Nanobody variants against a DUF1905 domain-containing protein

Target, a DUF1905 domain-containing protein: MQQAYTFDGDLWAYGGEASWVFVTVPSEVSADIRARPRPPRPGFGSLKVGVRVGGTSWSTSIFPDAKSGCYVLPVKKAVRTAERLDDGDTLTVELTLRE

Starting nanobody binder, numbered sequentially along the chain: EVQLVESGGGVVQPGGSLRLSCAASGFIDYNYVMHWVRQAPGKGPEWVSSIDYGSIIILYADSVKGRFTISRDNSKNTLYLQMNSLRPEDTALYYCARTYIDPDDFDFDSGRYDYSSQGTLVTVSS

Folding the sequences together gives this model.
Amino acid sequence: MQQAYTFDGDLWAYGGEASWVFVTVPSEVSADIRARPRPPRPGFGSLKVGVRVGGTSWSTSIFPDAKSGCYVLPVKKAVRTAERLDDGDTLTVELTLRE
Amino acid sequence: EVQLVESGGGVVQPGGSLRLSCAASGFIDYNYVMHWVRQAPGKGPEWVSSIDYGSIIILYADSVKGRFTISRDNSKNTLYLQMNSLRPEDTALYYCARTYIDPDDFDFDSGRYDYSSQGTLVTVSS
């Protein structure tokens, strides 16, 4: 059974122009995701997810942010263009964990 | 042209520590992830650790987690690996590598290294 979450977040740019753009998964949602049982696997601490923002859906991964303890979700340019989003905008994210 | 040059390898007893450095020539910006990779005698390359430009996303192989620490100093264009509590199975040629992550298409599954260094030998033996 796949777990789904809905939350609001603000877009932020990782560096200058033409950089990675993320939204932070809120601390409560991040904590719930971390607490879920998963099969052991080697390597990265990233998690595969399905995402919907407005009318756009795509697949990506979320990554742990060592500083905050939250996950960060990349929002690629194609999505930002389709949804007319810029840095600092607030968006509603539907996020589904994948097995 | 980008070049990666590592240093700091050597012979150490089990339980010992070493610190590896990797100096990059040329510009490494926020779209690049840096890695440490090792290759033990008779084995293929094994990914060890990764760090992004801002040191926000830091990842380790399970085999080294808790013992190795990756870091970087962007003012010196230098990547580090602090290796503590070394074991004989850590014996390998260690090298640093770089991956471009396209900001238009986030795919960390690539595993492709566009540049890598030649390697420095770490031998852990009594």

All structures and effects on binding are computed predictions, not measurements.

1. The replacement p.Tyr53Phe alters a binder residue whose backbone hydrogen-bonds to target Tyr14. Predicted binding afterward is about the same, and the starting design is retained. Phe53 only grazes Tyr14, suggesting that neither that bond nor the binder's hydroxyl contributes much.

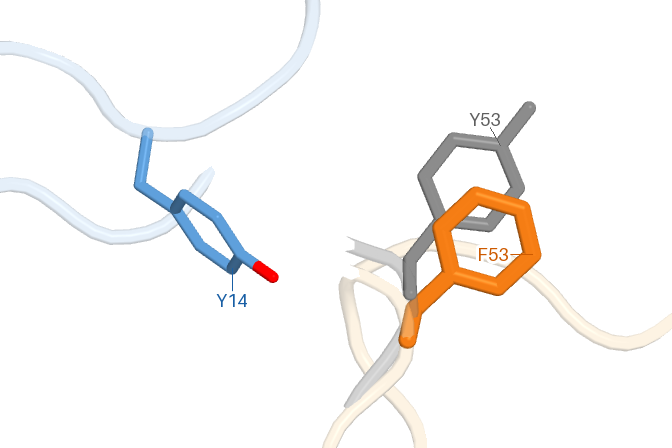
The p.Tyr53Phe site, with the old side chain in gray, the new one in orange and target Tyr14 in blue. Here and below, any dashes link polar atoms that lie close in one sampled model; the text goes by what most predictions agree on, which may be fewer bonds.

2. In p.Asp104Tyr, an aromatic ring replaces an acidic side chain resting against target Lys77. The modelled effect on binding is roughly neutral, so Asp104 stays. Tyr104 keeps the contact and adds a backbone hydrogen bond to Lys77, while binder Phe108 leaves target Trp20. Gains and losses may cancel.

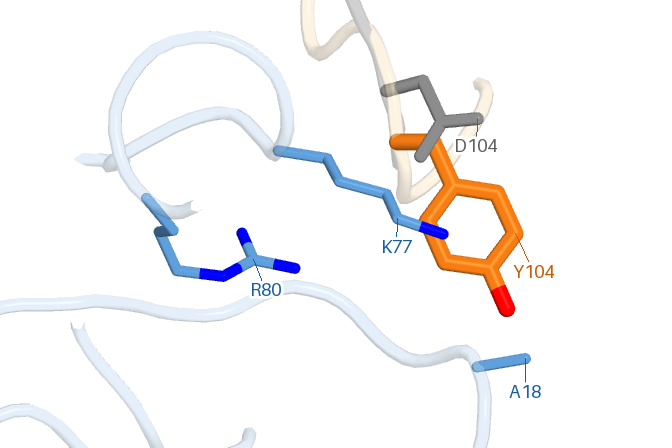
The p.Asp104Tyr site with target Ala18, Lys77 and Arg80.

3. Binder Ile101 lies against target Trp20 and hydrogen-bonds to it through the backbone. With p.Ile101Met, predicted binding drops, and the variant is set aside. Its placement on the target is too uncertain for contacts to explain the loss.

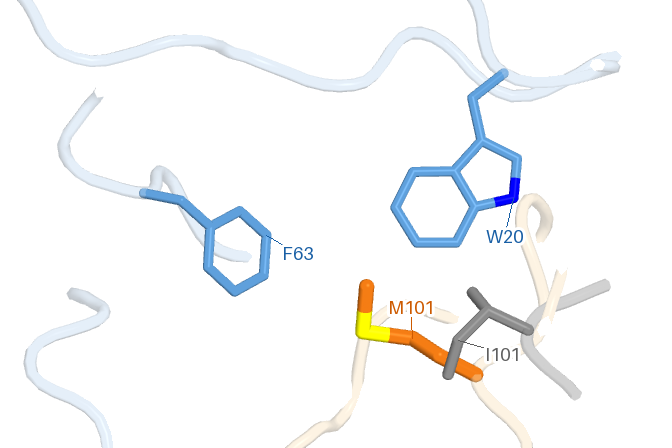
The p.Ile101Met site with target Trp20 and Phe63.

4. The p.Ile57Tyr variant enlarges a side chain in contact with target Phe22 and Phe63. Its predicted affinity decreases, so Ile57 stays. No reliable bound structure emerges, though tyrosine may be too bulky or polar for this hydrophobic patch.

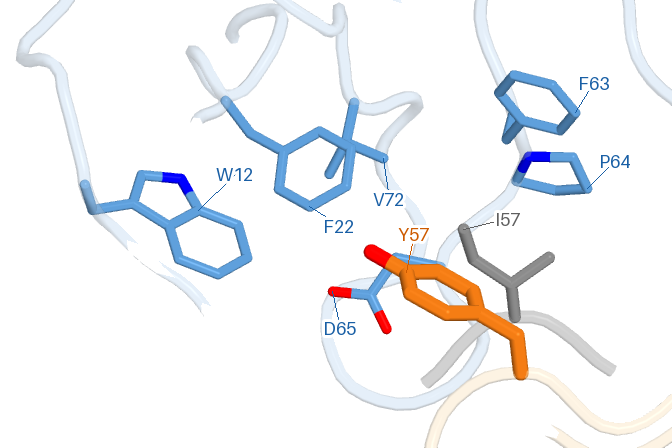
The p.Ile57Tyr site among target residues including Phe22, Phe63 and Val72.

5. Binder Tyr30 covers target Tyr14 and Gly15. With p.Tyr30Ser, the nanobody is expected to bind about as strongly, and the replacement is not kept. Ser30 only brushes target Tyr14 and Trp20, so the ring seems dispensable.

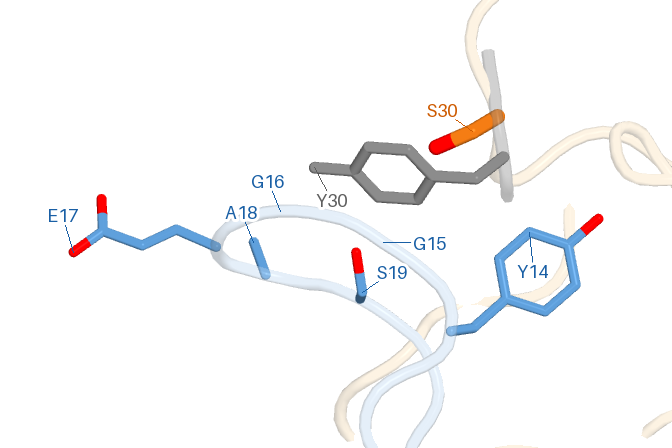
The p.Tyr30Ser site beside the target loop from Tyr14 to Ser19.

6. The replacement p.Phe108Trp enlarges a binder ring that touches target Trp20 and Phe63. Predicted binding is far stronger, making this the best design so far. Trp108 keeps only the Phe63 contact, but binder Phe106 now also reaches Phe63, and binder Asp104 gains a backbone hydrogen bond to target Lys77. The larger ring may seat the whole loop better.

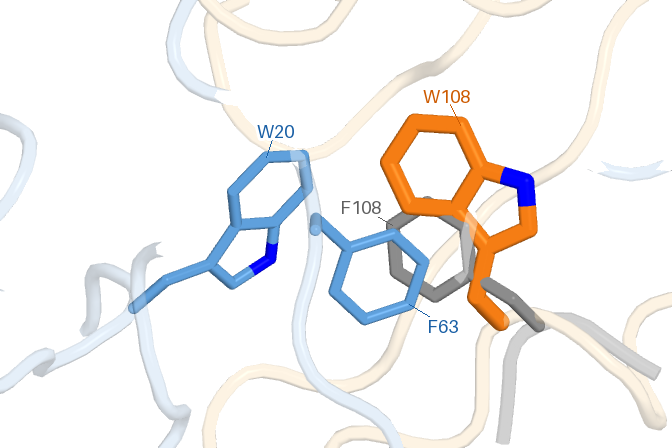
The p.Phe108Trp site with target Trp20 and Phe63.

7. In p.Ile56Arg, the original isoleucine touches target Tyr14 and shares a backbone hydrogen bond with target Ala66. The computed effect on binding is favorable, and Arg56 is carried forward with Trp108. It keeps both contacts, reaches target Trp12 and Lys67, and forms a salt bridge with target Asp65. These gains probably outweigh repulsion from Lys67.

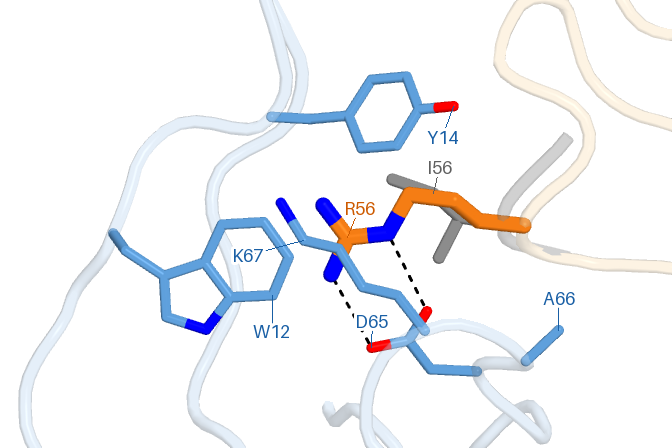
The p.Ile56Arg site with target Trp12, Tyr14, Asp65, Ala66 and Lys67.

8. Binder Leu59 sits against target Phe44 and Pro64. With p.Leu59Asn, modelled binding drops sharply, so leucine stays. Asn59 trades that packing for a hydrogen bond to the Phe44 backbone, and binder Asp109 loses its salt bridge with target Lys48. A polar bond seems a poor substitute for hydrophobic contact here.

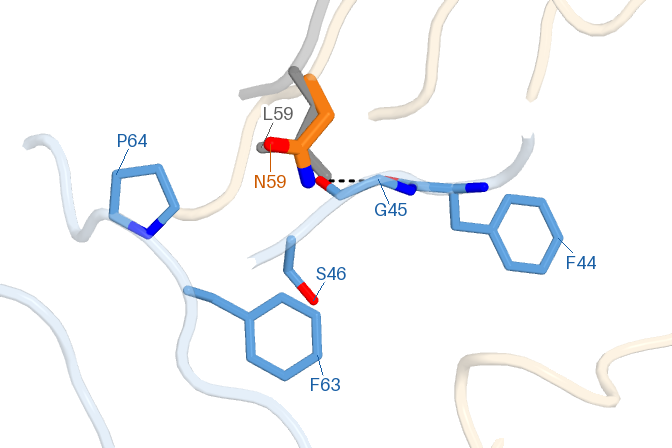
The p.Leu59Asn site among target residues including Phe44, Phe63 and Pro64.

9. The p.Tyr30Thr variant removes the binder ring lying over target Tyr14 and Gly15. Its predicted affinity is roughly maintained, and the best design so far is unchanged. Thr30 has only marginal contact with target Trp20, while binder Asn31 settles against that residue. Again, the tyrosine appears to add little.

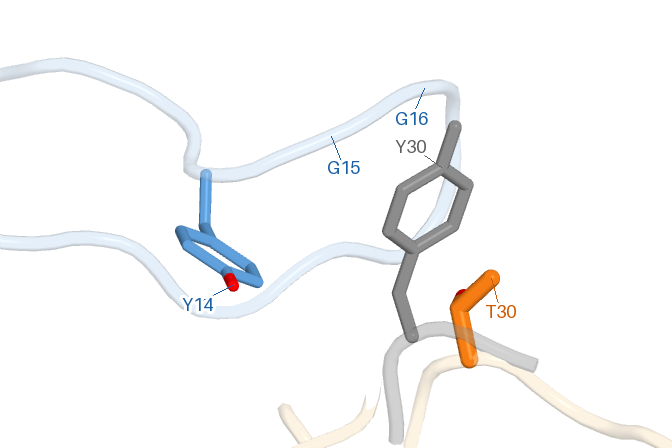
The p.Tyr30Thr site with target Tyr14, Gly15 and Gly16.

10. With p.Ile101Lys, which replaces the isoleucine packed and backbone-bonded to target Trp20, the nanobody is expected to bind less strongly. Ile101 is retained. Lys101 still touches Trp20 but lacks the hydrogen bond. Since methionine also fares worse, a compact, branched side chain may hold this segment better than a long, flexible one.

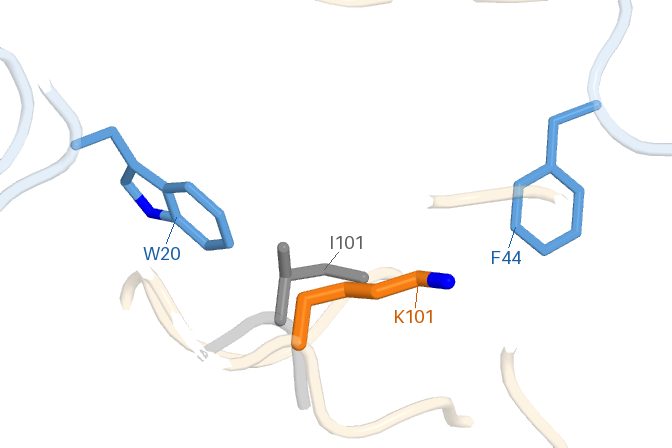
The p.Ile101Lys site with target Trp20 and Phe44.

11. The replacement p.Val33Leu lengthens another binder side chain touching target Trp20. Predicted binding is weaker, so Val33 stays. Leu33 still meets Trp20, but binder Asp109 loses a hydrogen bond to target Ser61. The extra bulk may shift the surrounding interface.

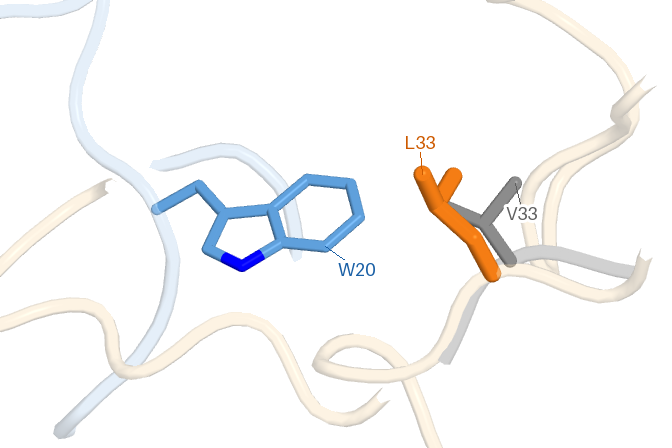
The p.Val33Leu site with target Trp20.

12. In the best design so far, binder Tyr53 makes only glancing contact with target Tyr14. The computed effect of p.Tyr53Val on binding is about neutral, and it is not adopted. Val53 has no persistent target contact, and binder Leu59 loses touch with target Phe44. The side chain at 53 appears peripheral.

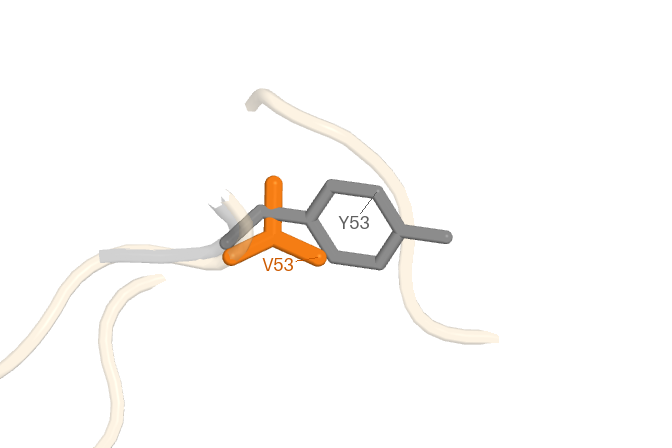
The p.Tyr53Val site, with no target residue near enough to show.

13. Binder Gly54 hydrogen-bonds through its backbone to target Tyr14. With p.Gly54Lys, predicted binding rises, and the variant becomes the best design so far. Lys54 keeps that bond, adds one to the Tyr14 backbone and takes over packing against Tyr14 from binder Arg56. Binder Tyr53 also regains its backbone bond to Tyr14. This fuller engagement probably explains the gain.

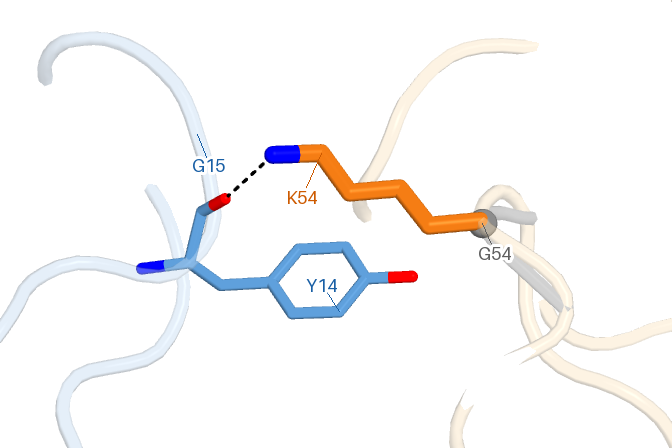
The p.Gly54Lys site with target Tyr14 and Gly15.

14. The p.Arg56Ile variant restores isoleucine where arginine touches target Trp12 and Lys67, backbone-bonds to Ala66 and pairs with the charge of Asp65. Its predicted affinity decreases, so Arg56 stays. Ile56 keeps the backbone bond and touches target Tyr14 and Asp65, while several contacts shift elsewhere. The missing salt bridge is a likely cause, suggesting that arginine still contributes alongside binder Lys54.

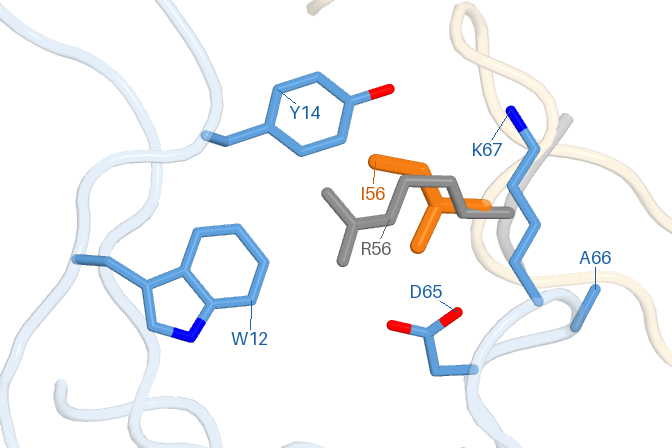
The p.Arg56Ile site with target Trp12, Tyr14, Asp65, Ala66 and Lys67.

15. Binder Asn31 hydrogen-bonds to target Trp20 and the backbone of target Ala18. With p.Asn31Leu, the nanobody is expected to bind about as strongly, and Asn31 is retained. Leu31 rests against Trp20, while binder Val33 and Trp108 lose contact with it. The new hydrophobic contact may offset the losses.

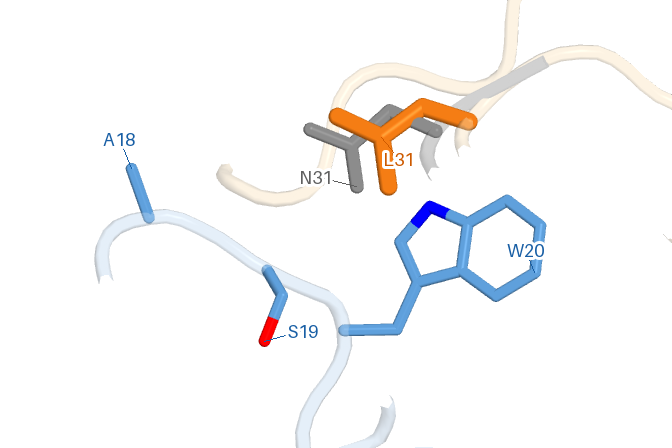
The p.Asn31Leu site with target Ala18, Ser19 and Trp20.

16. The replacement p.Leu59Ser shortens a side chain that now spans target Phe44, Gly45, Phe63 and Pro64. Modelled binding is far weaker, so Leu59 stays. Ser59 contacts only Phe44 and hydrogen-bonds to its backbone. Like asparagine, serine apparently cannot replace leucine's coverage of this nonpolar surface.

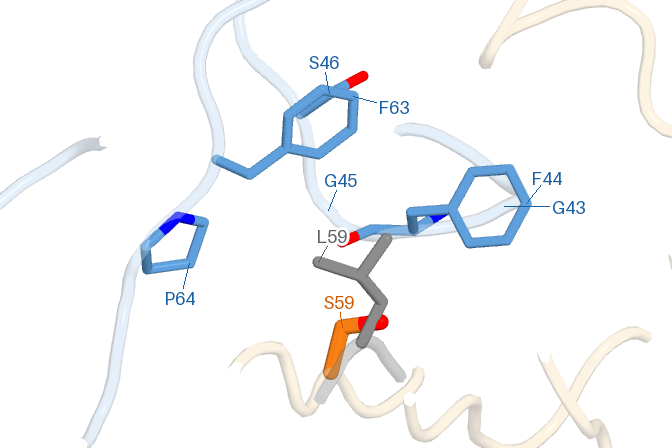
The p.Leu59Ser site among target residues including Phe44, Gly45, Phe63 and Pro64.

17. Binder Asp52 hydrogen-bonds to target Tyr14 and lies against both it and target Trp20. The predicted effect of p.Asp52Asn on binding is severely detrimental, and Asp52 is retained. Asn52 makes the same contacts, so they do not explain the loss. The negative charge may matter, perhaps by strengthening the hydrogen bond.

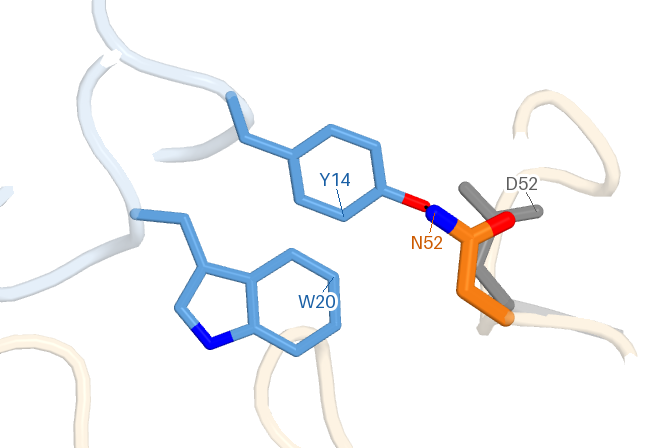
The p.Asp52Asn site with target Tyr14 and Trp20.

The best design overall combines p.Gly54Lys, p.Ile56Arg and p.Phe108Trp. It ranks far above the start in predicted binding, and its interface is modelled with confidence.

Final sequence: EVQLVESGGGVVQPGGSLRLSCAASGFIDYNYVMHWVRQAPGKGPEWVSSIDYKSRIILYADSVKGRFTISRDNSKNTLYLQMNSLRPEDTALYYCARTYIDPDDFDWDSGRYDYSSQGTLVTVSS

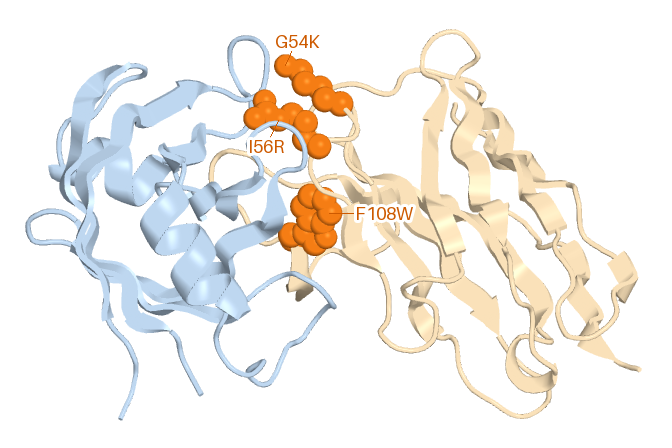
The final complex, with the target pale blue, the binder pale orange and side chains that differ from the start as orange spheres.

Against this target, the predictions favor a binder that covers the aromatic residues Tyr14, Trp20, Phe44 and Phe63. On the binder, that means a large aromatic ring at 108, hydrophobic leucine at 59, and compact, branched side chains at Val33, Ile57 and Ile101. They also favor aspartate at 52 and lysine at 54 to engage target Tyr14, and arginine at 56 to pair with target Asp65. Binder Phe106 adds aromatic packing, and Asp62 and Asp109 form salt bridges, although none of these is varied here.

Binder positions 30, 31, 53 and 104 tolerate the replacements tried. The predictions weigh most heavily against a small polar residue at 59 or a neutral amide at 52. They also disfavor extra bulk at 33 or 57, long flexible side chains at 101, and a return to isoleucine at 56.